Q: The target is a bacterial VOC domain-containing protein, possibly just one domain of it, with this sequence: MLGNKEAVANLAVKDLDRAKQFYEEILGLVPVEAEGDDLIVFQSGVSTLNVYRSQYAGTNQATAVTWAVGDEIEALVSALKAKGVRFERYDMPETRLEGDIHVMGEMKVAWFKDPDGNILNLINQ

The starting design is a helical minibinder of 89 residues: RTERVIALVEEILERFEATSGDDAASEFVRNALRSFIAFAKDNRDDEKAVRSAAEYLMMQLQRYAQDGGDAEVKAIGEQVFEVIKVFDQ

The two are predicted to dock like this:
């Protein structure tokens, strides 16, 4: 019933000014609305991400946001590194690191965190 | 081969559900395994897509385990890795 309706994801952060610098200036998301120092709405491609202030930000260890970037993953990782993003590195069975990208078979994943420890990734899908 | 992989991951989920609780790591594992099974069943005819999804499942479990130091999540990730080998037969 809701499958043809646009949904909006919500992400908690502790400090909206710091989050705005990260999501807009570093990641290139487009801010389209703000409600004081409690909420910023970003557009990311055709998707919308609500970034809201909460003391509980960064407490979930599951990946919070994934960008499926296809064959651009290498270029995007390089560009984000140039802007100061530190990518996480993990040791996994039969997975190799090509720079900061984890590769198993044809699957490629690069993980990083926002300033509050929310876990983000890029995948080559 | 895809049907064998689905059955094996279903076995992993069933065994995990028998002993798991309501903590965040257990919820993560259940949701990750269920999401893979649903995707694989919807994409039975696309073995390449199912293989990539299984690889991503293993990588998500291993990342989670390493950030949290969770030996049980790590063990589940290792079991998924063994299941992926079915595609190499």
């Amino acid at each position: 019933m809701l499958g043809n309706k646009e949904a909006v994801a919500n992400l908690a952060v502790k400090d909206l000014d710091r989050a705005k610098q990260f999501y807009e200036e570093i990641l290139g998301l487009v801010p389209v609305e703000a409600e004081g120092d409690d909420l910023i709405v970003f557009q990311s491609g055709v998707s919308t991400l609500n970034v809201y202030r909460s003391q509980y930000a960064g407490t979930n260890q599951a990946t919070a946001v994934t960008w499926a970037v296809g064959d651009e993953i290498e270029a995007l990782v390089s560009a984000l590194k140039a802007k100061g993003v530190r990518f996480e590195r993990y040791d996994m069975p039969e997975t190799r690191l090509e720079g900061d990208i984890h590769v198993m078979g044809e699957m490629k994943v690069a993980w990083f965190k926002d300033p509050d420890g929310n876990i983000l990734n890029l995948i080559n899908q | 081969r895809t049907e064998r992989v689905i059955a094996l991951v279903e076995e992993i989920l069933e065994r995990f559900e028998a002993t798991s609780g309501d903590d965040a790591a257990s919820e993560f594992v259940r949701n990750a395994l269920r999401s893979f099974i649903a995707f694989a069943k919807d994409n039975r005819d696309d073995e390449k897509a199912v293989r990539s999804a299984a690889e991503y499942l293993m990588m998500q479990l291993q990342r989670y385990a390493q950030d949290g130091g969770d030996a049980e999540v790590k063990a589940i990730g290792e079991q998924v890795f063994e299941v992926i080998k079915v595609f190499d037969q």

What is the site like?

A: It spans several strands and neighbouring loops, mixing methionines and aromatic side chains with polar and charged ones. The structures and binding effects discussed here are all predictions from modelled interfaces, not measurements.

Q: Estimate whether F28L with R63T improves, impairs or maintains binding.

A: It likely impairs binding severely. In the starting design, binder F28 in helix 2 rests on target A62. Binder R63 in helix 3 hydrogen-bonds to the backbone of target Q61 and lies against target Y90, W111 and I119. Threonine probably cannot span that distance, but the mutant has no reliable placement, and the two edits cannot be separated here.

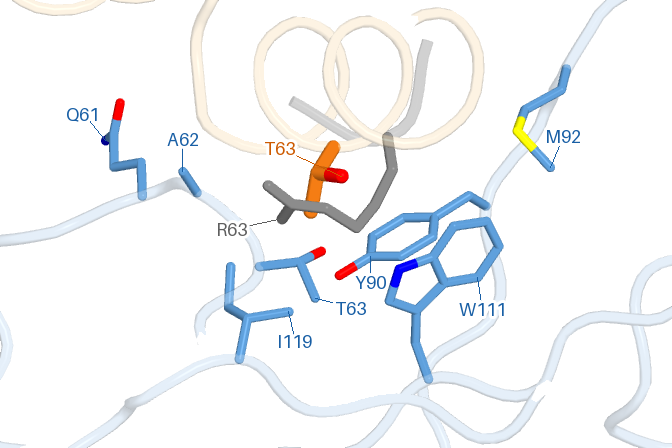
Binder edit R63T, with the old side chain in gray, the new one in orange, and target residues including Q61, Y90 and W111 in blue. These views use one predicted model apiece and draw its polar contacts as dashes; the text goes by what most predictions agree on, which may be fewer bonds.

Q: How does S52N affect recognition of the target?

A: Predicted recognition looks essentially the same. The serine in helix 3 only grazes target M107 and Q125. Asparagine grazes those and target E106, adding nothing firm, and the edit is not kept.

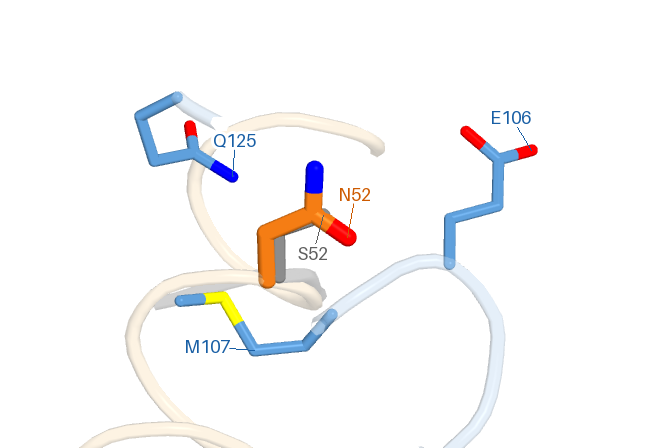
Binder edit S52N beside target E106, M107 and Q125.

Q: How does the mutant with R63M and I84E compare in affinity with the best design so far?

A: It is predicted to fall far short, with no dependable bound arrangement. Methionine cannot make the side-chain hydrogen bond of binder R63, and glutamate puts a charge where binder I84, in helix 4, meets target M104. Either could be responsible.

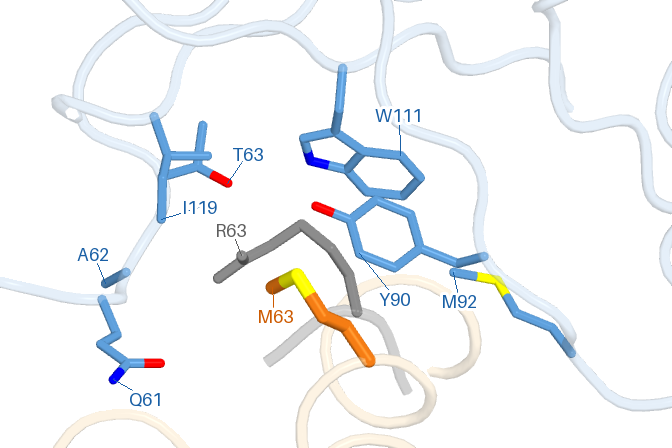
Binder edit R63M, laid onto the earlier design's pose, with target Q61, Y90, W111 and I119.

Q: Does M58Q improve, impair or maintain binding?

A: It likely impairs it. Binder M58 in helix 3 sits against target M104, whereas glutamine only brushes that residue and target P93. A polar amide seems a poor partner for this nonpolar patch.

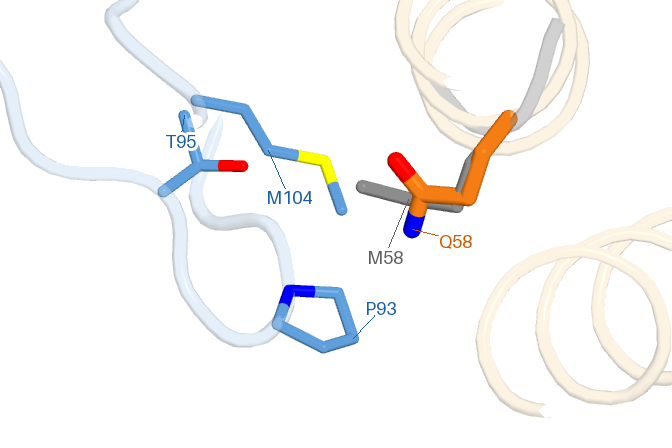
Binder edit M58Q near target P93, T95 and M104.

Q: What does F28L alone do to recognition?

A: Recognition is predicted to suffer. Leucine still meets target A62 and adds target Q61, while binder M59 and R63 also gain contacts. However, binder Y64 leaves target Q61, and binder D67 loses its hydrogen bond and packing with target Y90. The phenylalanine may help position that part of helix 3.

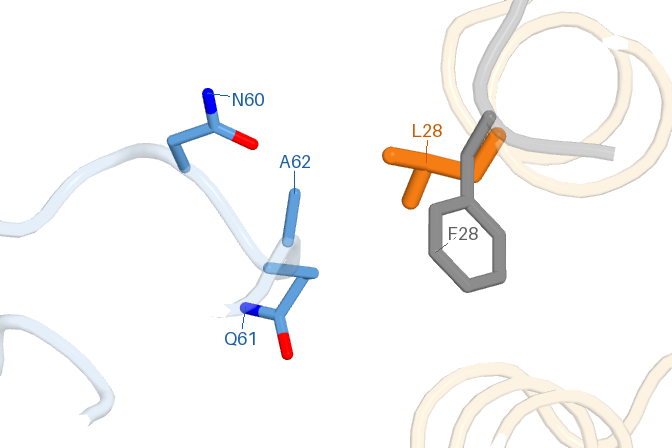
Binder edit F28L beside target N60, Q61 and A62.

Q: How does Y64G with D67E compare with the best design so far?

A: Its predicted affinity falls short. Glutamate preserves the aspartate's hydrogen bond and packing with target Y90, but glycine gives up the tyrosine's hold on target Q61 and A62. Binder F81 also loses target P93. Removing the ring and loosening helix 3 with glycine is a plausible cause, though neither edit is isolated.

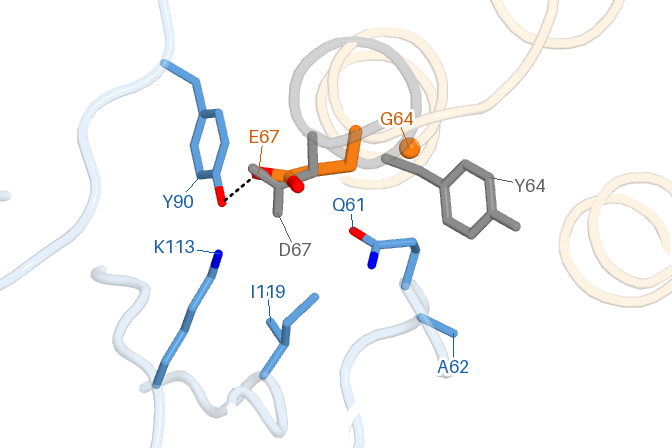
Binder edits Y64G and D67E with target Q61, A62, Y90 and K113.

Q: Estimate the effect on binding of Q62L with Q66H.

A: The pair likely maintains binding. Leucine covers target M92 and P93 as glutamine does. Histidine stays against target Y90 but lacks the hydrogen bond from binder Q66 to the backbone of target D91. With other contacts shifting both ways, there is no clear gain, and the starting design stays.

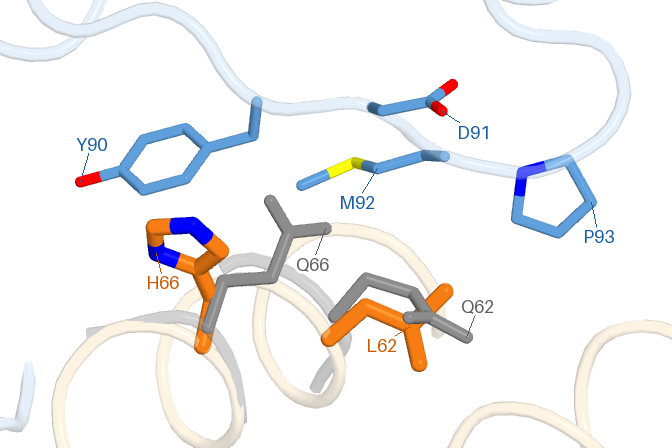
Binder edits Q62L and Q66H along target Y90, D91, M92 and P93.

Q: How well does the binder recognise the target with Q60L?

A: Modelled recognition suffers. Binder Q60 in helix 3 hydrogen-bonds to target T63, while leucine merely skims target T63 and W111. The bond from binder D67 to target Y90 also goes, so polar contacts appear to be lost with little packing in return.

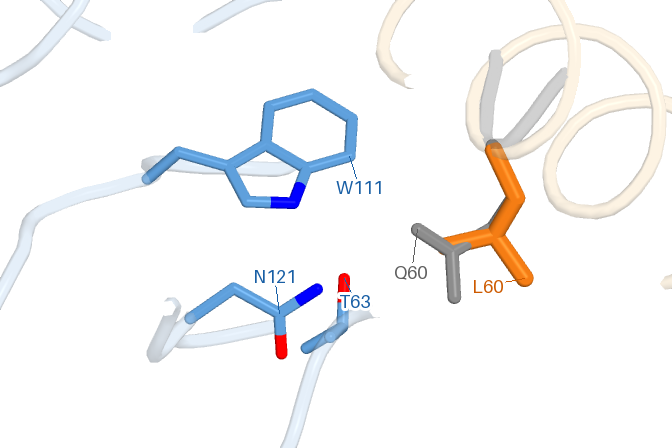
Binder edit Q60L near target T63, W111 and N121.

Q: Where does E55I stand against the best design so far?

A: It outperforms it in predicted affinity and is carried forward. Both side chains lie on target M104 and M107 from helix 3, but nonpolar isoleucine probably suits those methionines better than a charged glutamate does. Packing on target M104 also rearranges, with binder M59 gaining it and binder M58 and I84 losing it.

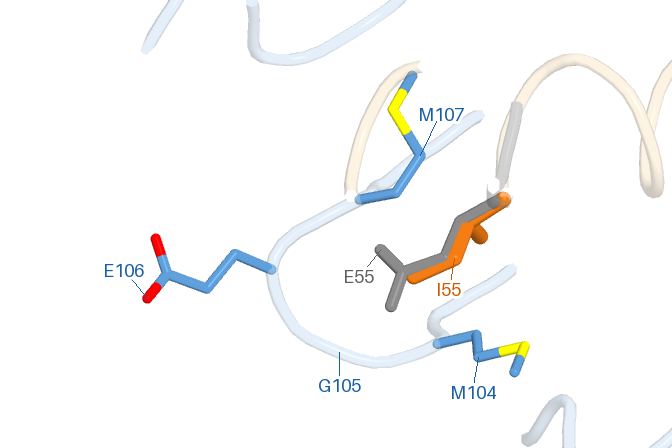
Binder edit E55I beside target M104, E106 and M107.

Q: On that background, does S52N improve, impair or maintain binding?

A: It likely maintains it, and is not kept. Asparagine now packs and hydrogen-bonds with target Q125, which serine hardly reaches. The new bond may do little more than replace bonds to water.

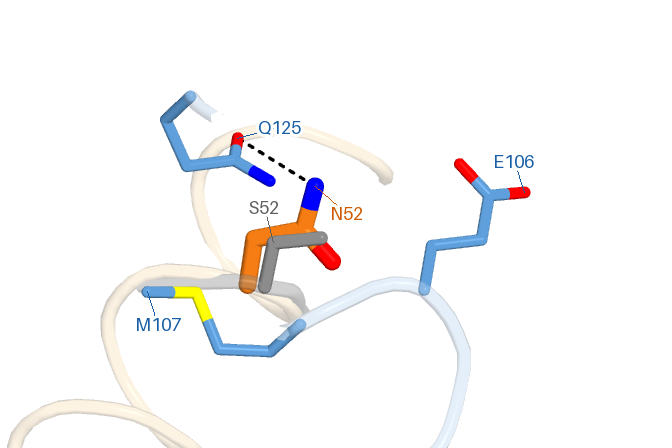
Binder edit S52N with target E106, M107 and Q125.

Q: What happens to recognition with Q60W and R63A?

A: It is expected to suffer. Tryptophan loses the glutamine's bond to target T63 and makes only glancing contacts. Alanine still meets target Y90 and W111, but lacks the arginine's contact with target I119 and its bond to the target Q61 backbone. Binder D67 also comes near the like-charged target E88. Any of these could contribute.

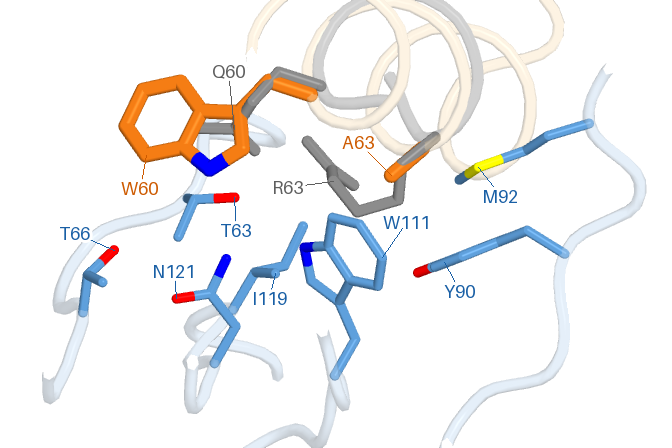
Binder edits Q60W and R63A with target T63, Y90, W111 and I119.

Q: How does K48R compare with the best design so far?

A: It matches it closely in computed affinity. Both residues form a salt bridge from helix 3 to target E106, although arginine lacks the lysine's additional packing there. Either positive side chain seems to serve, and lysine stays.

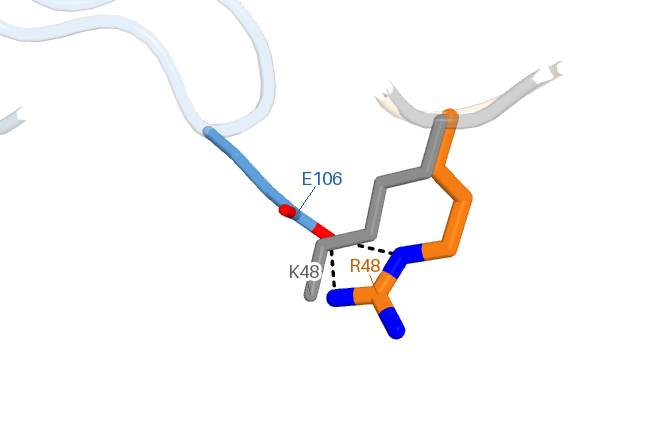
Binder edit K48R beside target E106.

Q: Estimate what Y56M, R63Q and I84F together do to binding.

A: They likely impair it. Binder Y56 in helix 3 lies across target M107, V109 and I123 and hydrogen-bonds to target N121, while methionine retains only target M107. Glutamine keeps the arginine's contacts and bonds to target T63, which binder Q60 releases. Phenylalanine firms up a faint contact with target M104. The missing tyrosine is a reasonable suspect, but a positive charge goes too, and binder D67 again nears target E88.

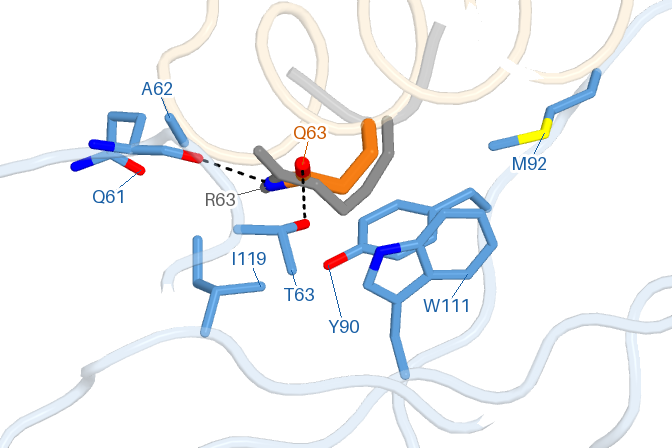
Binder edit R63Q with target Q61, T63, Y90, W111 and I119.

Q: What is the effect of M58W with R63F on recognition?

A: Predicted recognition suffers badly, and the mutant cannot be placed with confidence. Binder M58 rests on target P93 in the best design so far, and tryptophan might crowd that spot. Phenylalanine cannot supply the arginine's hydrogen bond to target Q61. Both explanations remain conjecture.

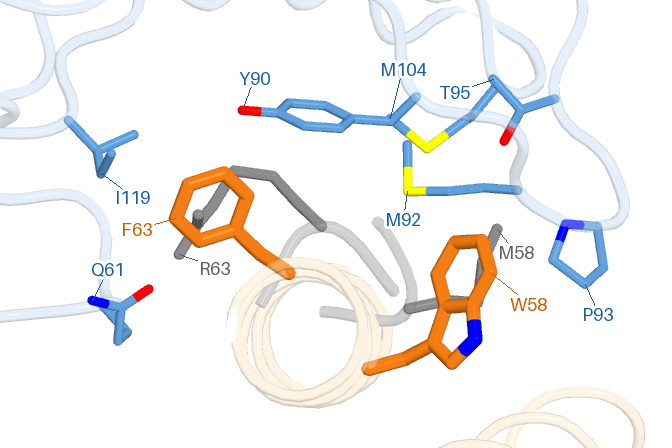
Binder edits M58W and R63F with target Q61, Y90, P93 and M104.

Q: How does the mutant with K48Q, I55V and R63F compare in affinity?

A: It is predicted to fall far short of the best design so far, with no trustworthy pose to inspect. Glutamine removes the charge that pairs with target E106, and valine offers less surface to target M104 and M107. Every mutant that fares this poorly replaces binder R63, which implicates the arginine without isolating it.

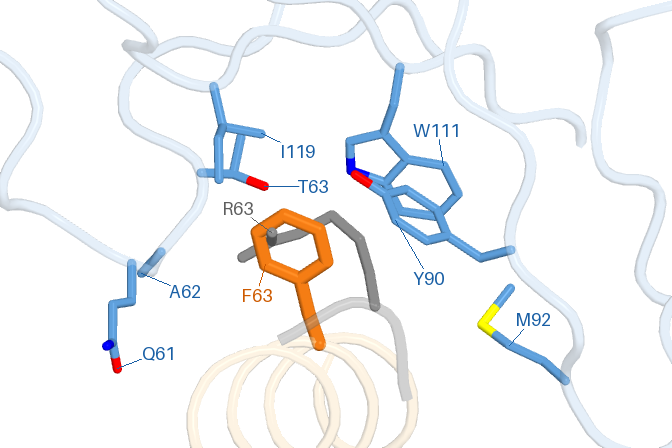
Binder edit R63F near target Q61, Y90, W111 and I119.

Q: Do S52N, Q62M and V83A together improve, impair or maintain binding?

A: They likely improve it, and all three are carried forward. Methionine takes over the glutamine's place on target M92 and P93, and binder Q66 gains packing with target D91. Binder N52 only skims the target, as serine does, and position 83 in helix 4 has no lasting contact before or after. Methionine may fit the nonpolar loop residues better, but it is not isolated, and the earlier mutant with leucine here shows no gain.

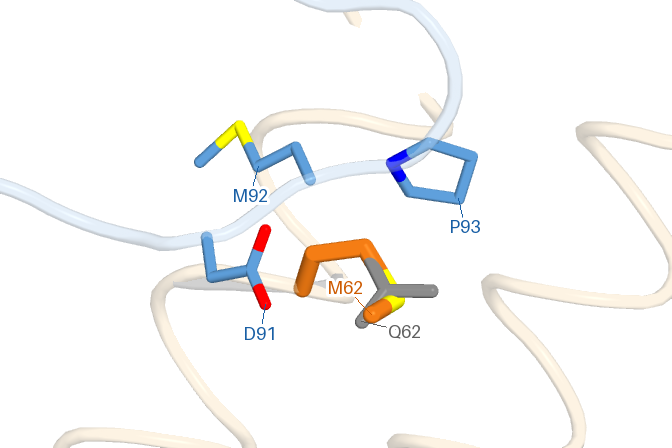
Binder edit Q62M beside target D91, M92 and P93.

Q: How do G68A and F81H affect recognition?

A: Predicted recognition improves, and both are kept. In helix 4, histidine retains the phenylalanine's packing with target P93 and E94, gives up target M104 and adds a hydrogen bond to target E94. Alanine, like glycine, scarcely reaches target Q61, but it may steady helix 3. Either edit could supply the gain.

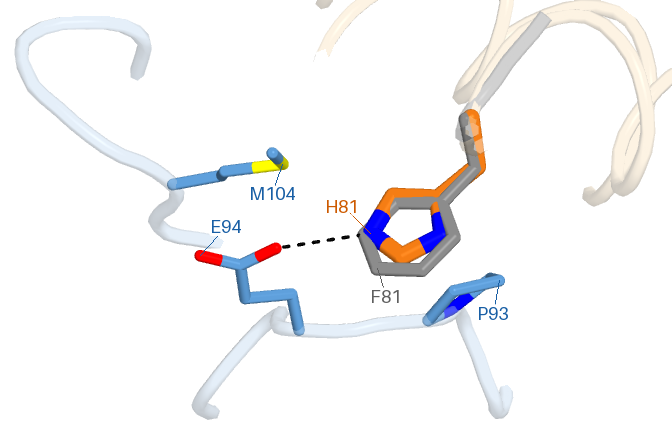
Binder edit F81H with target P93, E94 and M104.

Q: Which design is best overall?

A: The one carrying S52N, E55I, Q62M, G68A, F81H and V83A. It is predicted to bind far better than the starting design, and its interface is modelled with confidence.

Its sequence is: RTERVIALVEEILERFEATSGDDAASEFVRNALRSFIAFAKDNRDDEKAVRNAAIYLMMQLMRYAQDAGDAEVKAIGEQVHEAIKVFDQ

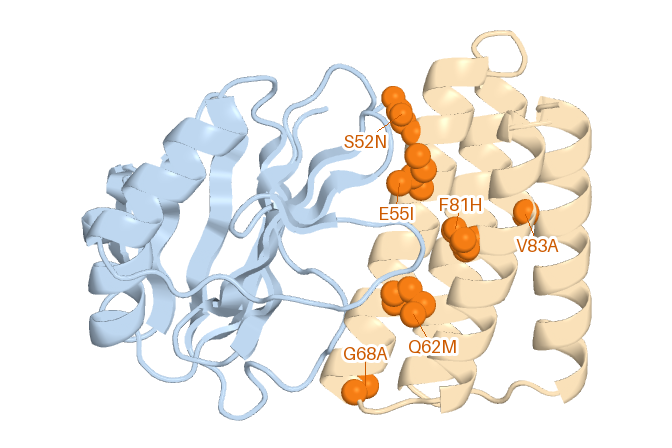
The whole final complex, with the target in pale blue, the binder in pale orange and the side chains that differ from the start as orange spheres.

Q: What does this target want from a binder?

A: The predictions favor a helix 3 with a nonpolar centre. Binder I55, M58, M59 and M62 together cover target M92, P93, M104 and M107, while binder Y56 offers both a ring for the strands and a hydrogen bond to target N121. Aromatic side chains at binder positions 28 and 64 appear to suit the loop around target A62.

Around that centre, they favor well-placed polar groups. Binder R63 combines long-reaching packing with a bond to the target Q61 backbone, and a positive charge at binder position 48 pairs with target E106. Binder D67 bonds to target Y90 and, in the final design, forms a salt bridge with target K113. Binder H81 adds a ring that can hydrogen-bond to target E94. Binder positions 52 and 66 seem more tolerant.

They argue against glutamate at binder position 55, glutamine at 58, and leucine at 28 or 60. Replacing binder Y56, R63 or Y64 also looks unfavorable, although that evidence comes entirely from mutants with several edits.